# A minibinder for a pyridoxamine 5'-phosphate oxidase family protein

A phenylalanine on a loop of the target offers its aromatic ring to a 71-residue helical binder. The target is a pyridoxamine 5'-phosphate oxidase family protein from the Terrabacteria group. Nothing here is measured in a laboratory: every structure and every outcome is a computed prediction.

Target sequence: MTATSAHSTETATTPGPRSRAGRRRDTERRLAGDVDLWVATASTEGMPYLVPLSFDWDGATLLVATPTASPTGRNLAASRTVRLGLGATRDVTMIDGDVEVLDLSALPAERGDRFAARTGFDPRTLATPYRWFRITPRRIQAWREADELTGRDLMRDGHWLA

Starting binder: NNGPKVELTPEEYEAMKQRVLKTMDDYAAKALPGQDSTEQEANIIALAAELRETGQTDLLRELLAIHKNMF

Modelled complex:
Amino acid sequence: MTATSAHSTETATTPGPRSRAGRRRDTERRLAGDVDLWVATASTEGMPYLVPLSFDWDGATLLVATPTASPTGRNLAASRTVRLGLGATRDVTMIDGDVEVLDLSALPAERGDRFAARTGFDPRTLATPYRWFRITPRRIQAWREADELTGRDLMRDGHWLA
Amino acid sequence: NNGPKVELTPEEYEAMKQRVLKTMDDYAAKALPGQDSTEQEANIIALAAELRETGQTDLLRELLAIHKNMF
Repeated sequence: MTATSAHSTETATTPGPRSRAGRRRDTERRLAGDVDLWVATASTEGMPYLVPLSFDWDGATLLVATPTASPTGRNLAASRTVRLGLGATRDVTMIDGDVEVLDLSALPAERGDRFAARTGFDPRTLATPYRWFRITPRRIQAWREADELTGRDLMRDGHWLA
Repeated sequence: NNGPKVELTPEEYEAMKQRVLKTMDDYAAKALPGQDSTEQEANIIALAAELRETGQTDLLRELLAIHKNMF
């Protein structure tokens, strides 16, 4: 038995596995507080693509923006689905979502204003064509170490699990 | 490493804001596959340095956000 914390540089101990309720709380806090995430898409030929985008969470959906002609923009418009990654690789949040594609003018101004205030970026100020992509989560998984693999599903079919 | 904030008149602030927006838009237009964005990247670097030196932290944040929203 090695009870020493000599291998940890930032903390004295690593906490045990979080409950599902605790992970949901952590996940919602991350969604409310973070302003960038990883966006994974694929072309119609299956070519993967992974880039960061800024986002804003309104309590139900994530809003992102990217140029209409960008690889991410084209992939999202074609597939209407996305996988998102938040957090460090040892503190994972993964979201699978359905994508609604909106012209910039189709979003209420208040929602775009909130995005701009939170992210520091407002695509409505640019001449380059952008669209909004509104993402509704269908599946959410969260885990840290291997002792959190059991119970990692927090949302399935768009519903938080108890 | 931002310098002390230089107070701008409303006219000076608006002019700087328009420079920031143009610089961002010029870059976004070049970030498509196969485009050469070397000049636009240099313009971002130069404007960011000016904004840092004059303590224009809100405009700097806006300028630098473009790279996270164009791919």

The phenylalanine is target Phe121, and the binder's Met24, Ala65, Ile66 and Asn69 initially gather around it. Helix 1 of the binder runs past target residues 125–128, helix 3 reaches target Asp36 and Ser54, and the tail lies by target Thr72. Every edit is made in the binder. Each variant is built on, and compared with, the best design so far, called the template.

## 1. Ala28→Asn

The Ala28→Asn change is predicted to help binding greatly. Asparagine rests against target Thr128, as alanine does, and adds no hydrogen bond. Elsewhere, binder Leu21 and Ile66 gain contact with target Leu126, and binder Asn69 with target Leu53, while Met24 leaves target Phe121 and the binder's backbone loses hydrogen bonds to target Tyr130 and Thr66. The benefit may come from this resettling. The variant becomes the template.

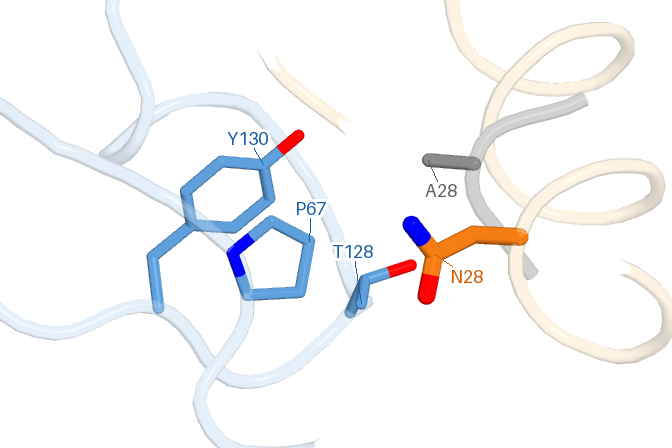
Ala28→Asn beside target Pro67, Thr128 and Tyr130, with the old side chain gray, the new one orange and target residues blue. The close-ups each come from a single predicted structure, whose polar contacts are dashed; only those that persist from model to model count as bonds in the text.

## 2. Phe71→Asp

Variant Phe71→Asp, modelled against the target, shows a loss in affinity. The binder's terminal phenylalanine lies on target Val51 and hydrogen-bonds through its backbone. Aspartate still touches Val51 and forms side-chain hydrogen bonds to target Tyr49, Ser70 and Thr72, while binder Asn69 loses target Leu53. The new bonds may not repay the cost of drawing a charge out of water and giving up the ring. Phe71 stays.

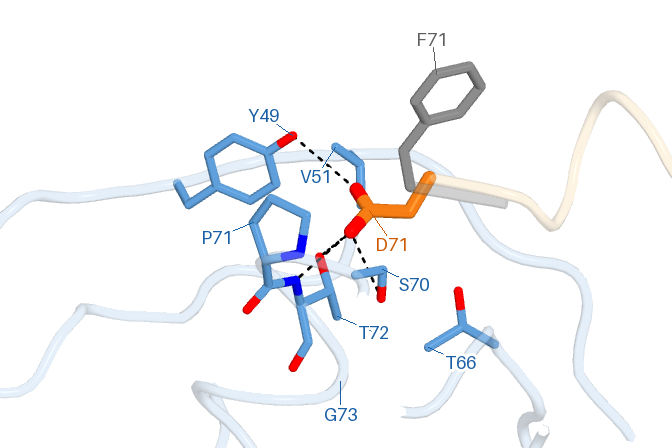
Phe71→Asp among target Tyr49, Val51, Ser70 and Thr72.

## 3. Asp25→Pro + Ala65→Met + Phe71→His

For this variant, the interface is predicted to bind far worse, and no reliable pose emerges. Proline cannot reproduce the hydrogen bonds from Asp25 to target Ala127 and Thr128, and it tends to disrupt helices. Methionine adds bulk by target Phe121, and histidine makes the tail more polar. Any of these could contribute, and none is kept.

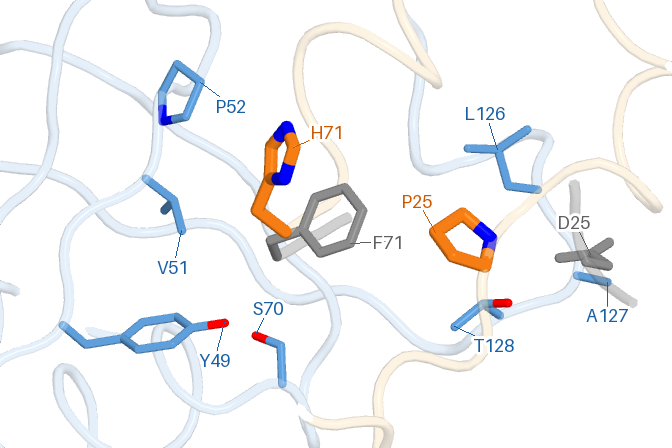
Phe71→His and Asp25→Pro, with target Tyr49, Val51, Ala127 and Thr128.

## 4. Ala49→Glu

The Ala49→Glu change is predicted to hurt binding severely. Neither side chain at this helix 2 position makes lasting contact with the target, so the contacts offer no explanation. A larger, charged residue might disturb the binder's own fold. Ala49 stays.

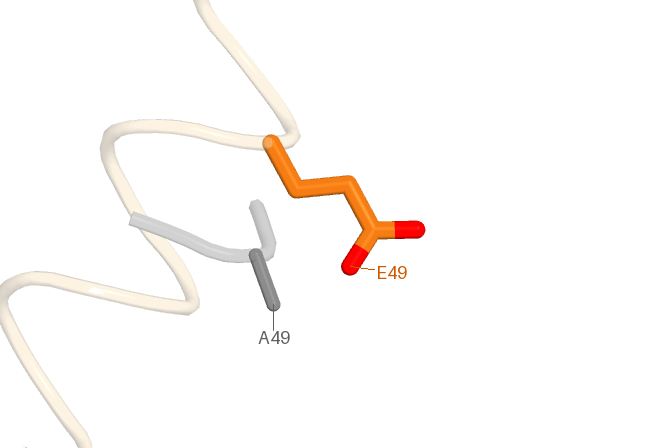
Ala49→Glu, with no target residue near enough to draw.

## 5. Leu21→Glu + Asp25→Glu + Ile66→Val

This variant shows a large predicted loss in affinity, and its placement becomes uncertain. In the template, Leu21 and Ile66 both cover target Leu126, with Asp25 alongside. The edits bring charge to that nonpolar patch, shorten one of its partners and lengthen the acid. Their effects cannot be separated here, and the template stands.

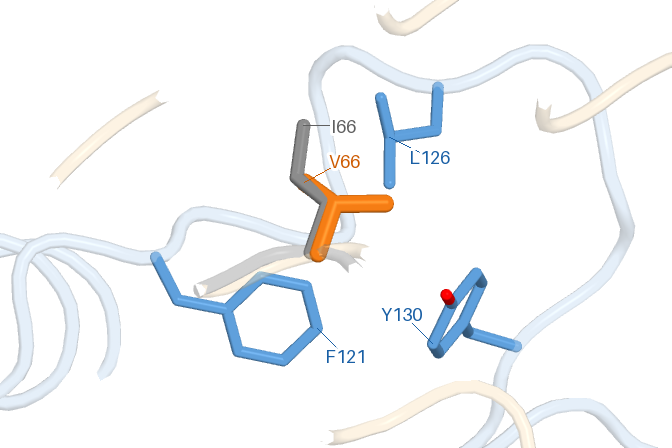
Ile66→Val near target Phe121, Leu126 and Tyr130.

## 6. Ile66→Arg + Asn69→Gln + Phe71→Glu

With these edits, the interface is expected to bind far worse, and no dependable pose is found. Ile66 ordinarily lies against target Phe121 and Leu126, and Asn69 hydrogen-bonds to both the side chain and backbone of target Ser54. Two charges in place of nonpolar groups, together with a longer amide, plausibly spoil this fit. All three edits are dropped.

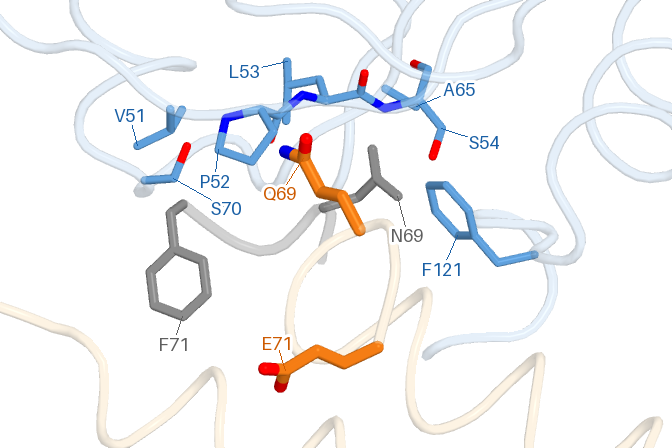
Asn69→Gln and Phe71→Glu laid onto the template's pose, near target Val51, Leu53, Ser54 and Phe121.

## 7. Asp25→Glu

The Asp25→Glu change is predicted to hurt binding greatly. Glutamate keeps the charge and the hydrogen bonds to the backbone of target Ala127 and Thr128 and to the Thr128 side chain. However, both it and binder Leu21 lose contact with target Leu126. The extra methylene probably holds helix 1 slightly away from the loop. Asp25 stays.

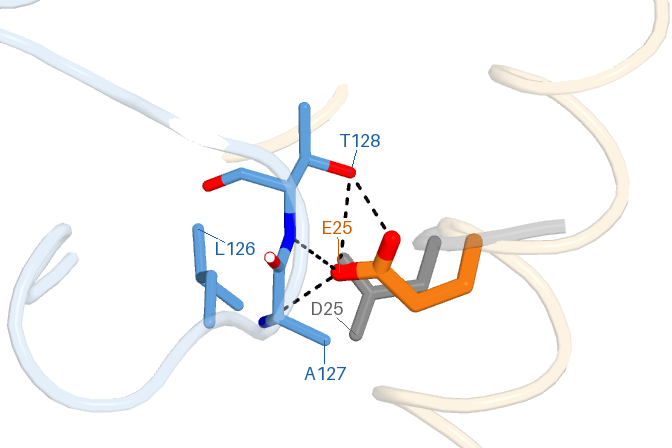
Asp25→Glu beside target Leu126, Ala127 and Thr128.

## 8. Asn2→Leu + Asn28→Ala + Glu62→Met

Modelled against the target, this variant gives a gain in affinity. Position 2 makes no persistent contact, position 28 still meets target Thr128, and position 62 only grazes target Gly120 before and after. The contacts do not explain the gain, and no single edit can claim it. Asn28 is evidently dispensable in this combination. All three edits enter the template.

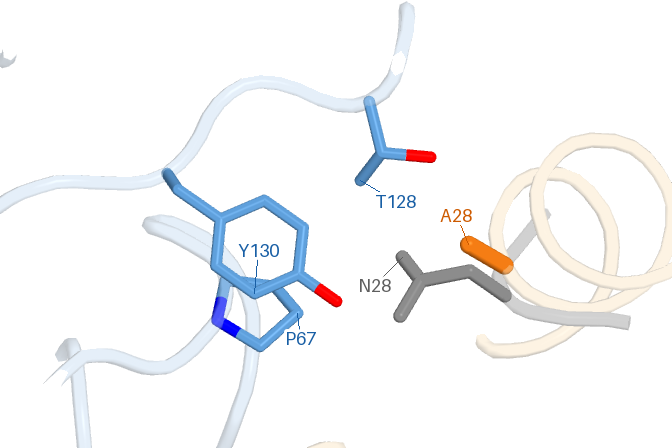
Asn28→Ala beside target Pro67, Thr128 and Tyr130.

## 9. Ala65→Val + Asn69→Ile + Met70→Trp

For this variant, the interface is predicted to bind far worse, with no trustworthy pose. Isoleucine lacks the amide with which Asn69 bonds to target Ser54. Valine adds bulk where Ala65 now meets target Gly120, and tryptophan puts a large ring where Met70 makes only glancing contacts. Lost bonds and crowding are both plausible causes. The template is unchanged.

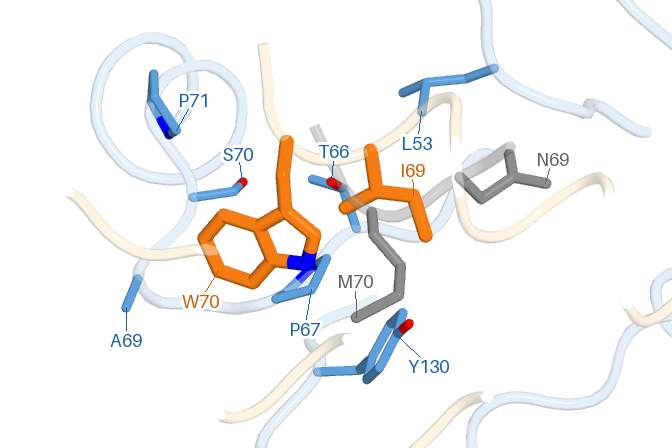
Asn69→Ile and Met70→Trp near target Leu53, Thr66, Pro67 and Tyr130.

## 10. Asn69→Glu

The Asn69→Glu change is expected to weaken binding sharply. The pose shifts, and glutamate bonds to target Ser70 and Thr72, abandoning target Leu53, Ser54 and Phe121. Binder Met24 and Leu32 gain contacts, but Leu21 and Ile66 both leave target Leu126. The longer, charged side chain apparently does not fit the asparagine's niche. Asn69 stays.

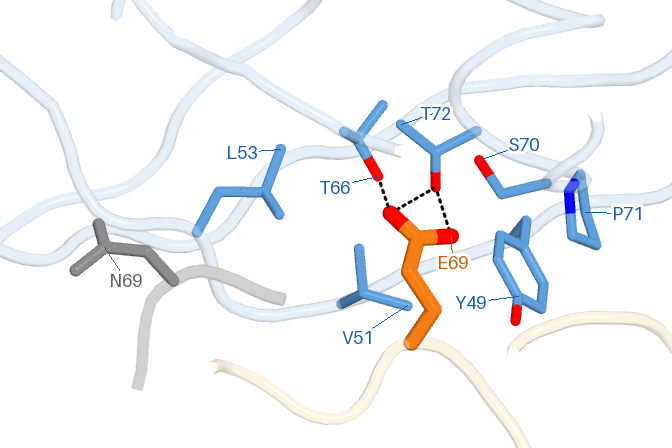
Asn69→Glu, with the old binder laid onto the new pose, near target Leu53, Ser70 and Thr72.

## 11. Leu21→Lys + Met62→Asp + Ala65→Phe

This variant brings a large computed loss in affinity and cannot be placed with confidence. Lysine replaces a nonpolar partner of target Thr125 and Leu126, while an acid and a bulky ring arrive near target Gly120. The ring may lack room, although the edits cannot be judged individually. None is kept.

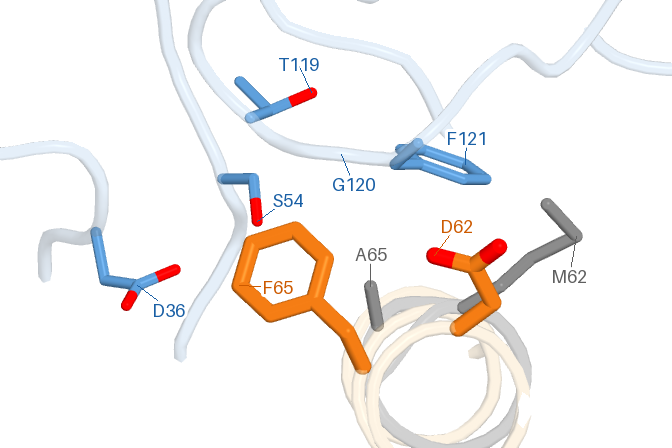
Ala65→Phe and Met62→Asp near target Thr119, Gly120 and Phe121.

## 12. Asp25→Asn

For the Asp25→Asn variant, the interface is predicted to bind far worse. Asparagine keeps the hydrogen bond to the backbone of target Ala127 but loses both bonds to target Thr128, and binder Leu21 parts from target Thr125 and Leu126. Taken with the glutamate result, this suggests that the loop needs both the short reach of aspartate and its two accepting oxygens. Asp25 stays.

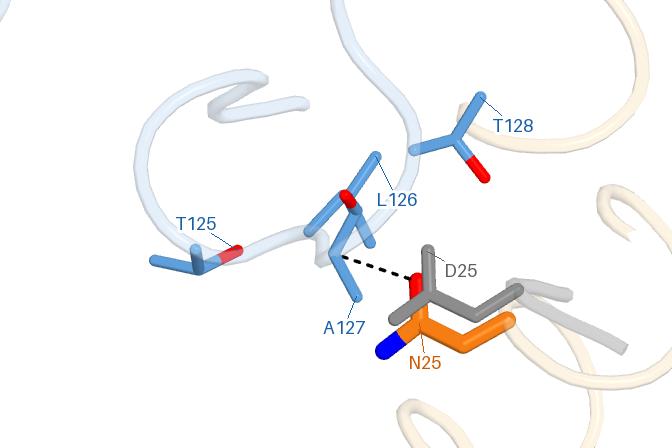
Asp25→Asn beside target Thr125, Leu126, Ala127 and Thr128.

## 13. Leu21→Asn + Asp25→Trp + Ile66→Tyr

These changes are predicted to hurt binding severely, leaving the pose unresolved. All three original residues touch target Leu126. Tryptophan removes the carboxylate that bonds to the target loop, asparagine makes position 21 polar, and tyrosine enlarges position 66. Losing Asp25 could be enough, given the single edits there. The template stands.

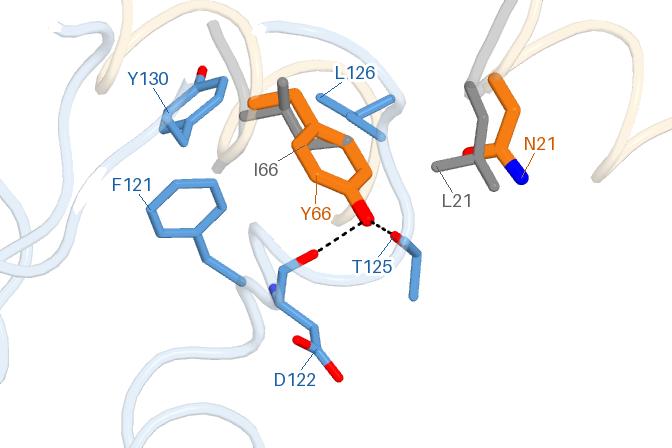
Ile66→Tyr and Leu21→Asn near target Phe121, Thr125 and Leu126.

## 14. Met70→Leu

Variant Met70→Leu shows essentially no change in predicted affinity. Methionine brushes target Thr66, Pro67, Ser70 and Tyr130, whereas leucine settles on Pro67, and binder Leu32 gains target Ala69. Nonpolar side chains of this size appear interchangeable here. With no advantage to leucine, Met70 stays.

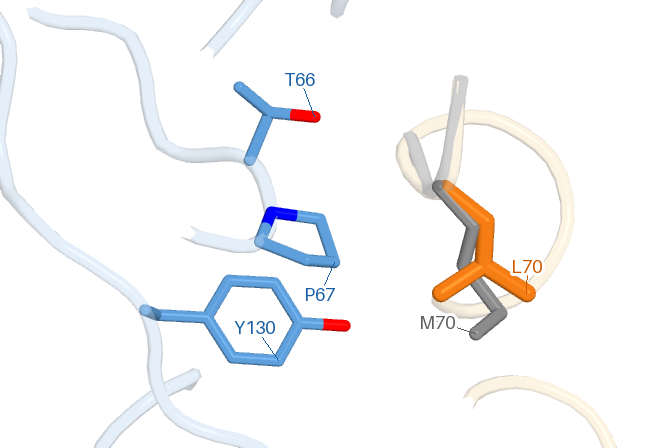
Met70→Leu beside target Thr66, Pro67 and Tyr130.

## 15. Ala28→Arg

For the Ala28→Arg variant, the interface is expected to bind far worse. Arginine keeps the contact with target Thr128 and also reaches target Pro67, but makes no hydrogen bond or salt bridge. Since alanine and asparagine both suit this position, the likely problem is a long, charged group without a partner. Ala28 stays.

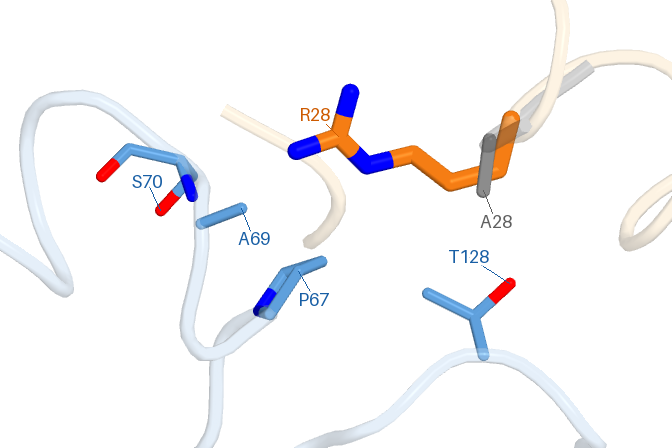
Ala28→Arg near target Pro67, Ala69, Ser70 and Thr128.

## 16. Ala31→Val

The Ala31→Val change is predicted to help binding. Neither residue is in steady contact with the target. Its neighbor Leu32, however, now lies against target Pro67, Ala69 and Ser70, while the backbone of binder Phe71 loses a hydrogen bond to target Tyr49. Valine may act indirectly by adjusting how the end of helix 1 sits. The variant becomes the template.

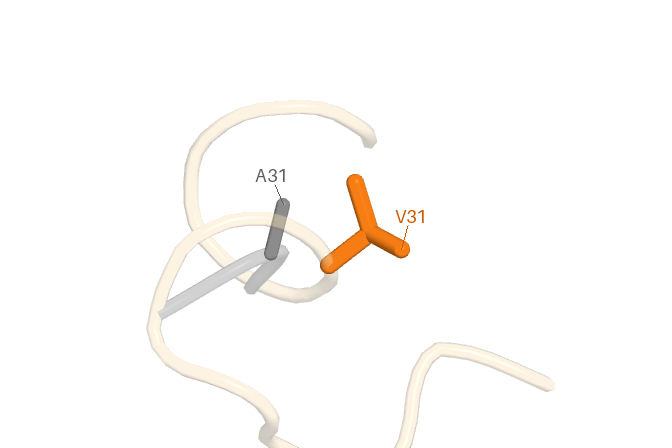
Ala31→Val, with no target residue within drawing range.

## 17. Met70→Phe

Variant Met70→Phe, modelled against the target, shows a loss in affinity. Like leucine, phenylalanine turns methionine's light contacts into packing on target Pro67, and binder Ala65 also gains target Gly120. These contacts do not account for the loss, though a rigid ring may fit less easily than an aliphatic chain. Met70 stays.

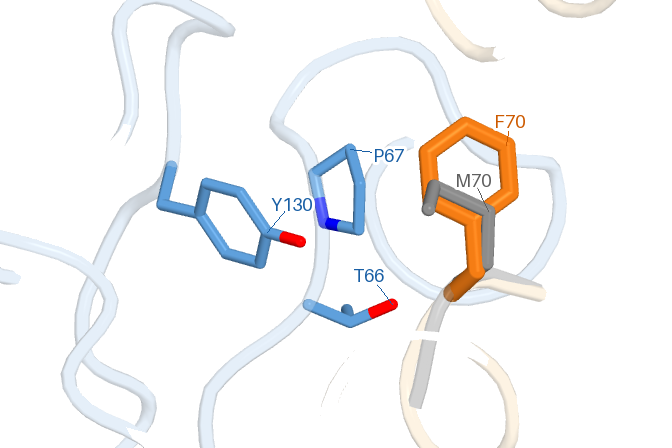
Met70→Phe beside target Thr66, Pro67 and Tyr130.

## 18. Leu21→Thr

For the Leu21→Thr variant, the interface is predicted to bind about the same. Threonine gives up target Thr125 but keeps target Leu126. This suggests that Leu126 is the more important partner and that a smaller, partly polar side chain can serve. The template retains Leu21.

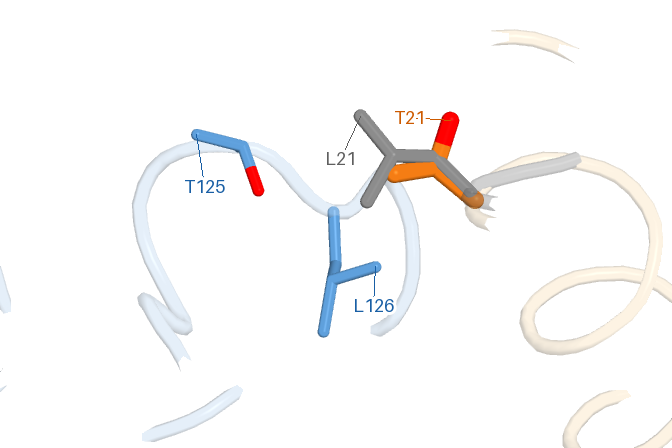
Leu21→Thr beside target Thr125 and Leu126.

## 19. Leu21→Asp + Asn69→Asp + Phe71→Gln

These changes are predicted to hurt binding greatly. Asp21 still touches target Leu126 and hydrogen-bonds to target Thr125, and Asp69 reproduces the asparagine's contacts. The backbone at position 71 trades target Thr72 for target Tyr49. Binder Lys68 gains target Pro52 but no longer packs against target Asp36. Placing two acids beside nonpolar surfaces may be costly even when contacts survive, but no single edit can be blamed. None is kept.

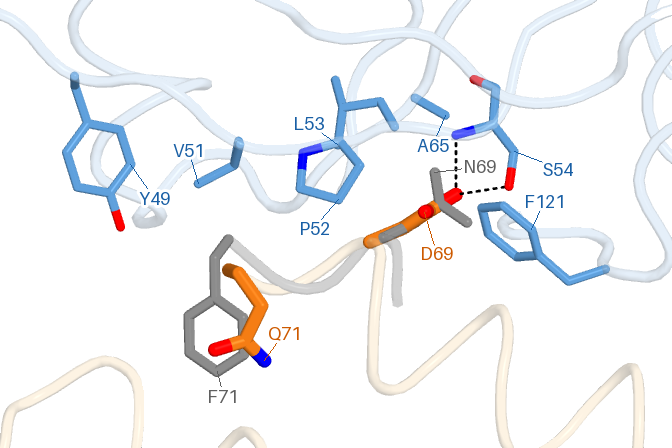
Asn69→Asp and Phe71→Gln near target Tyr49, Val51, Leu53, Ser54 and Phe121.

## The final design and what the target favors

The best design is variant 16, which differs from the start by Asn2→Leu + Ala31→Val + Glu62→Met. It has a confidently modelled interface and is predicted to bind far better than the starting binder, although none of these three residues makes firm contact with the target.

Final binder: NLGPKVELTPEEYEAMKQRVLKTMDDYAAKVLPGQDSTEQEANIIALAAELRETGQTDLLRMLLAIHKNMF

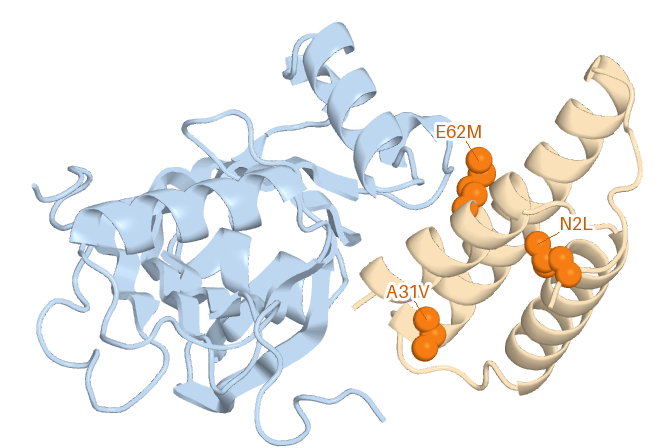
The final complex, with the target pale blue, the binder pale orange and the side chains that differ from the start as orange spheres.

The predictions favor two short polar anchors on the binder. Asp25 hydrogen-bonds to target Ala127 and Thr128, and neither glutamate nor asparagine replaces it. Asn69 bonds to target Ser54 while resting against target Leu53 and Phe121, a place that glutamate fails to hold.

Around these anchors, the favored packing is mostly nonpolar. Ala65 and Ile66 meet target Phe121, though neither is edited alone. Ile66 and Leu21 share target Leu126, with threonine tolerated at position 21, and Leu32 covers target Pro67, Ala69 and Ser70. Position 28 suits alanine or asparagine, position 70 methionine or leucine, and position 71 phenylalanine over aspartate. Lys68 supplies a salt bridge to target Asp36, whose contribution is untested.

Away from the interface, the predictions favor valine at position 31 and keeping alanine at 49. At the interface, they argue against altering either anchor, placing an aromatic ring at position 70, or introducing a charge without an opposite charge to meet it, even when it adds contacts.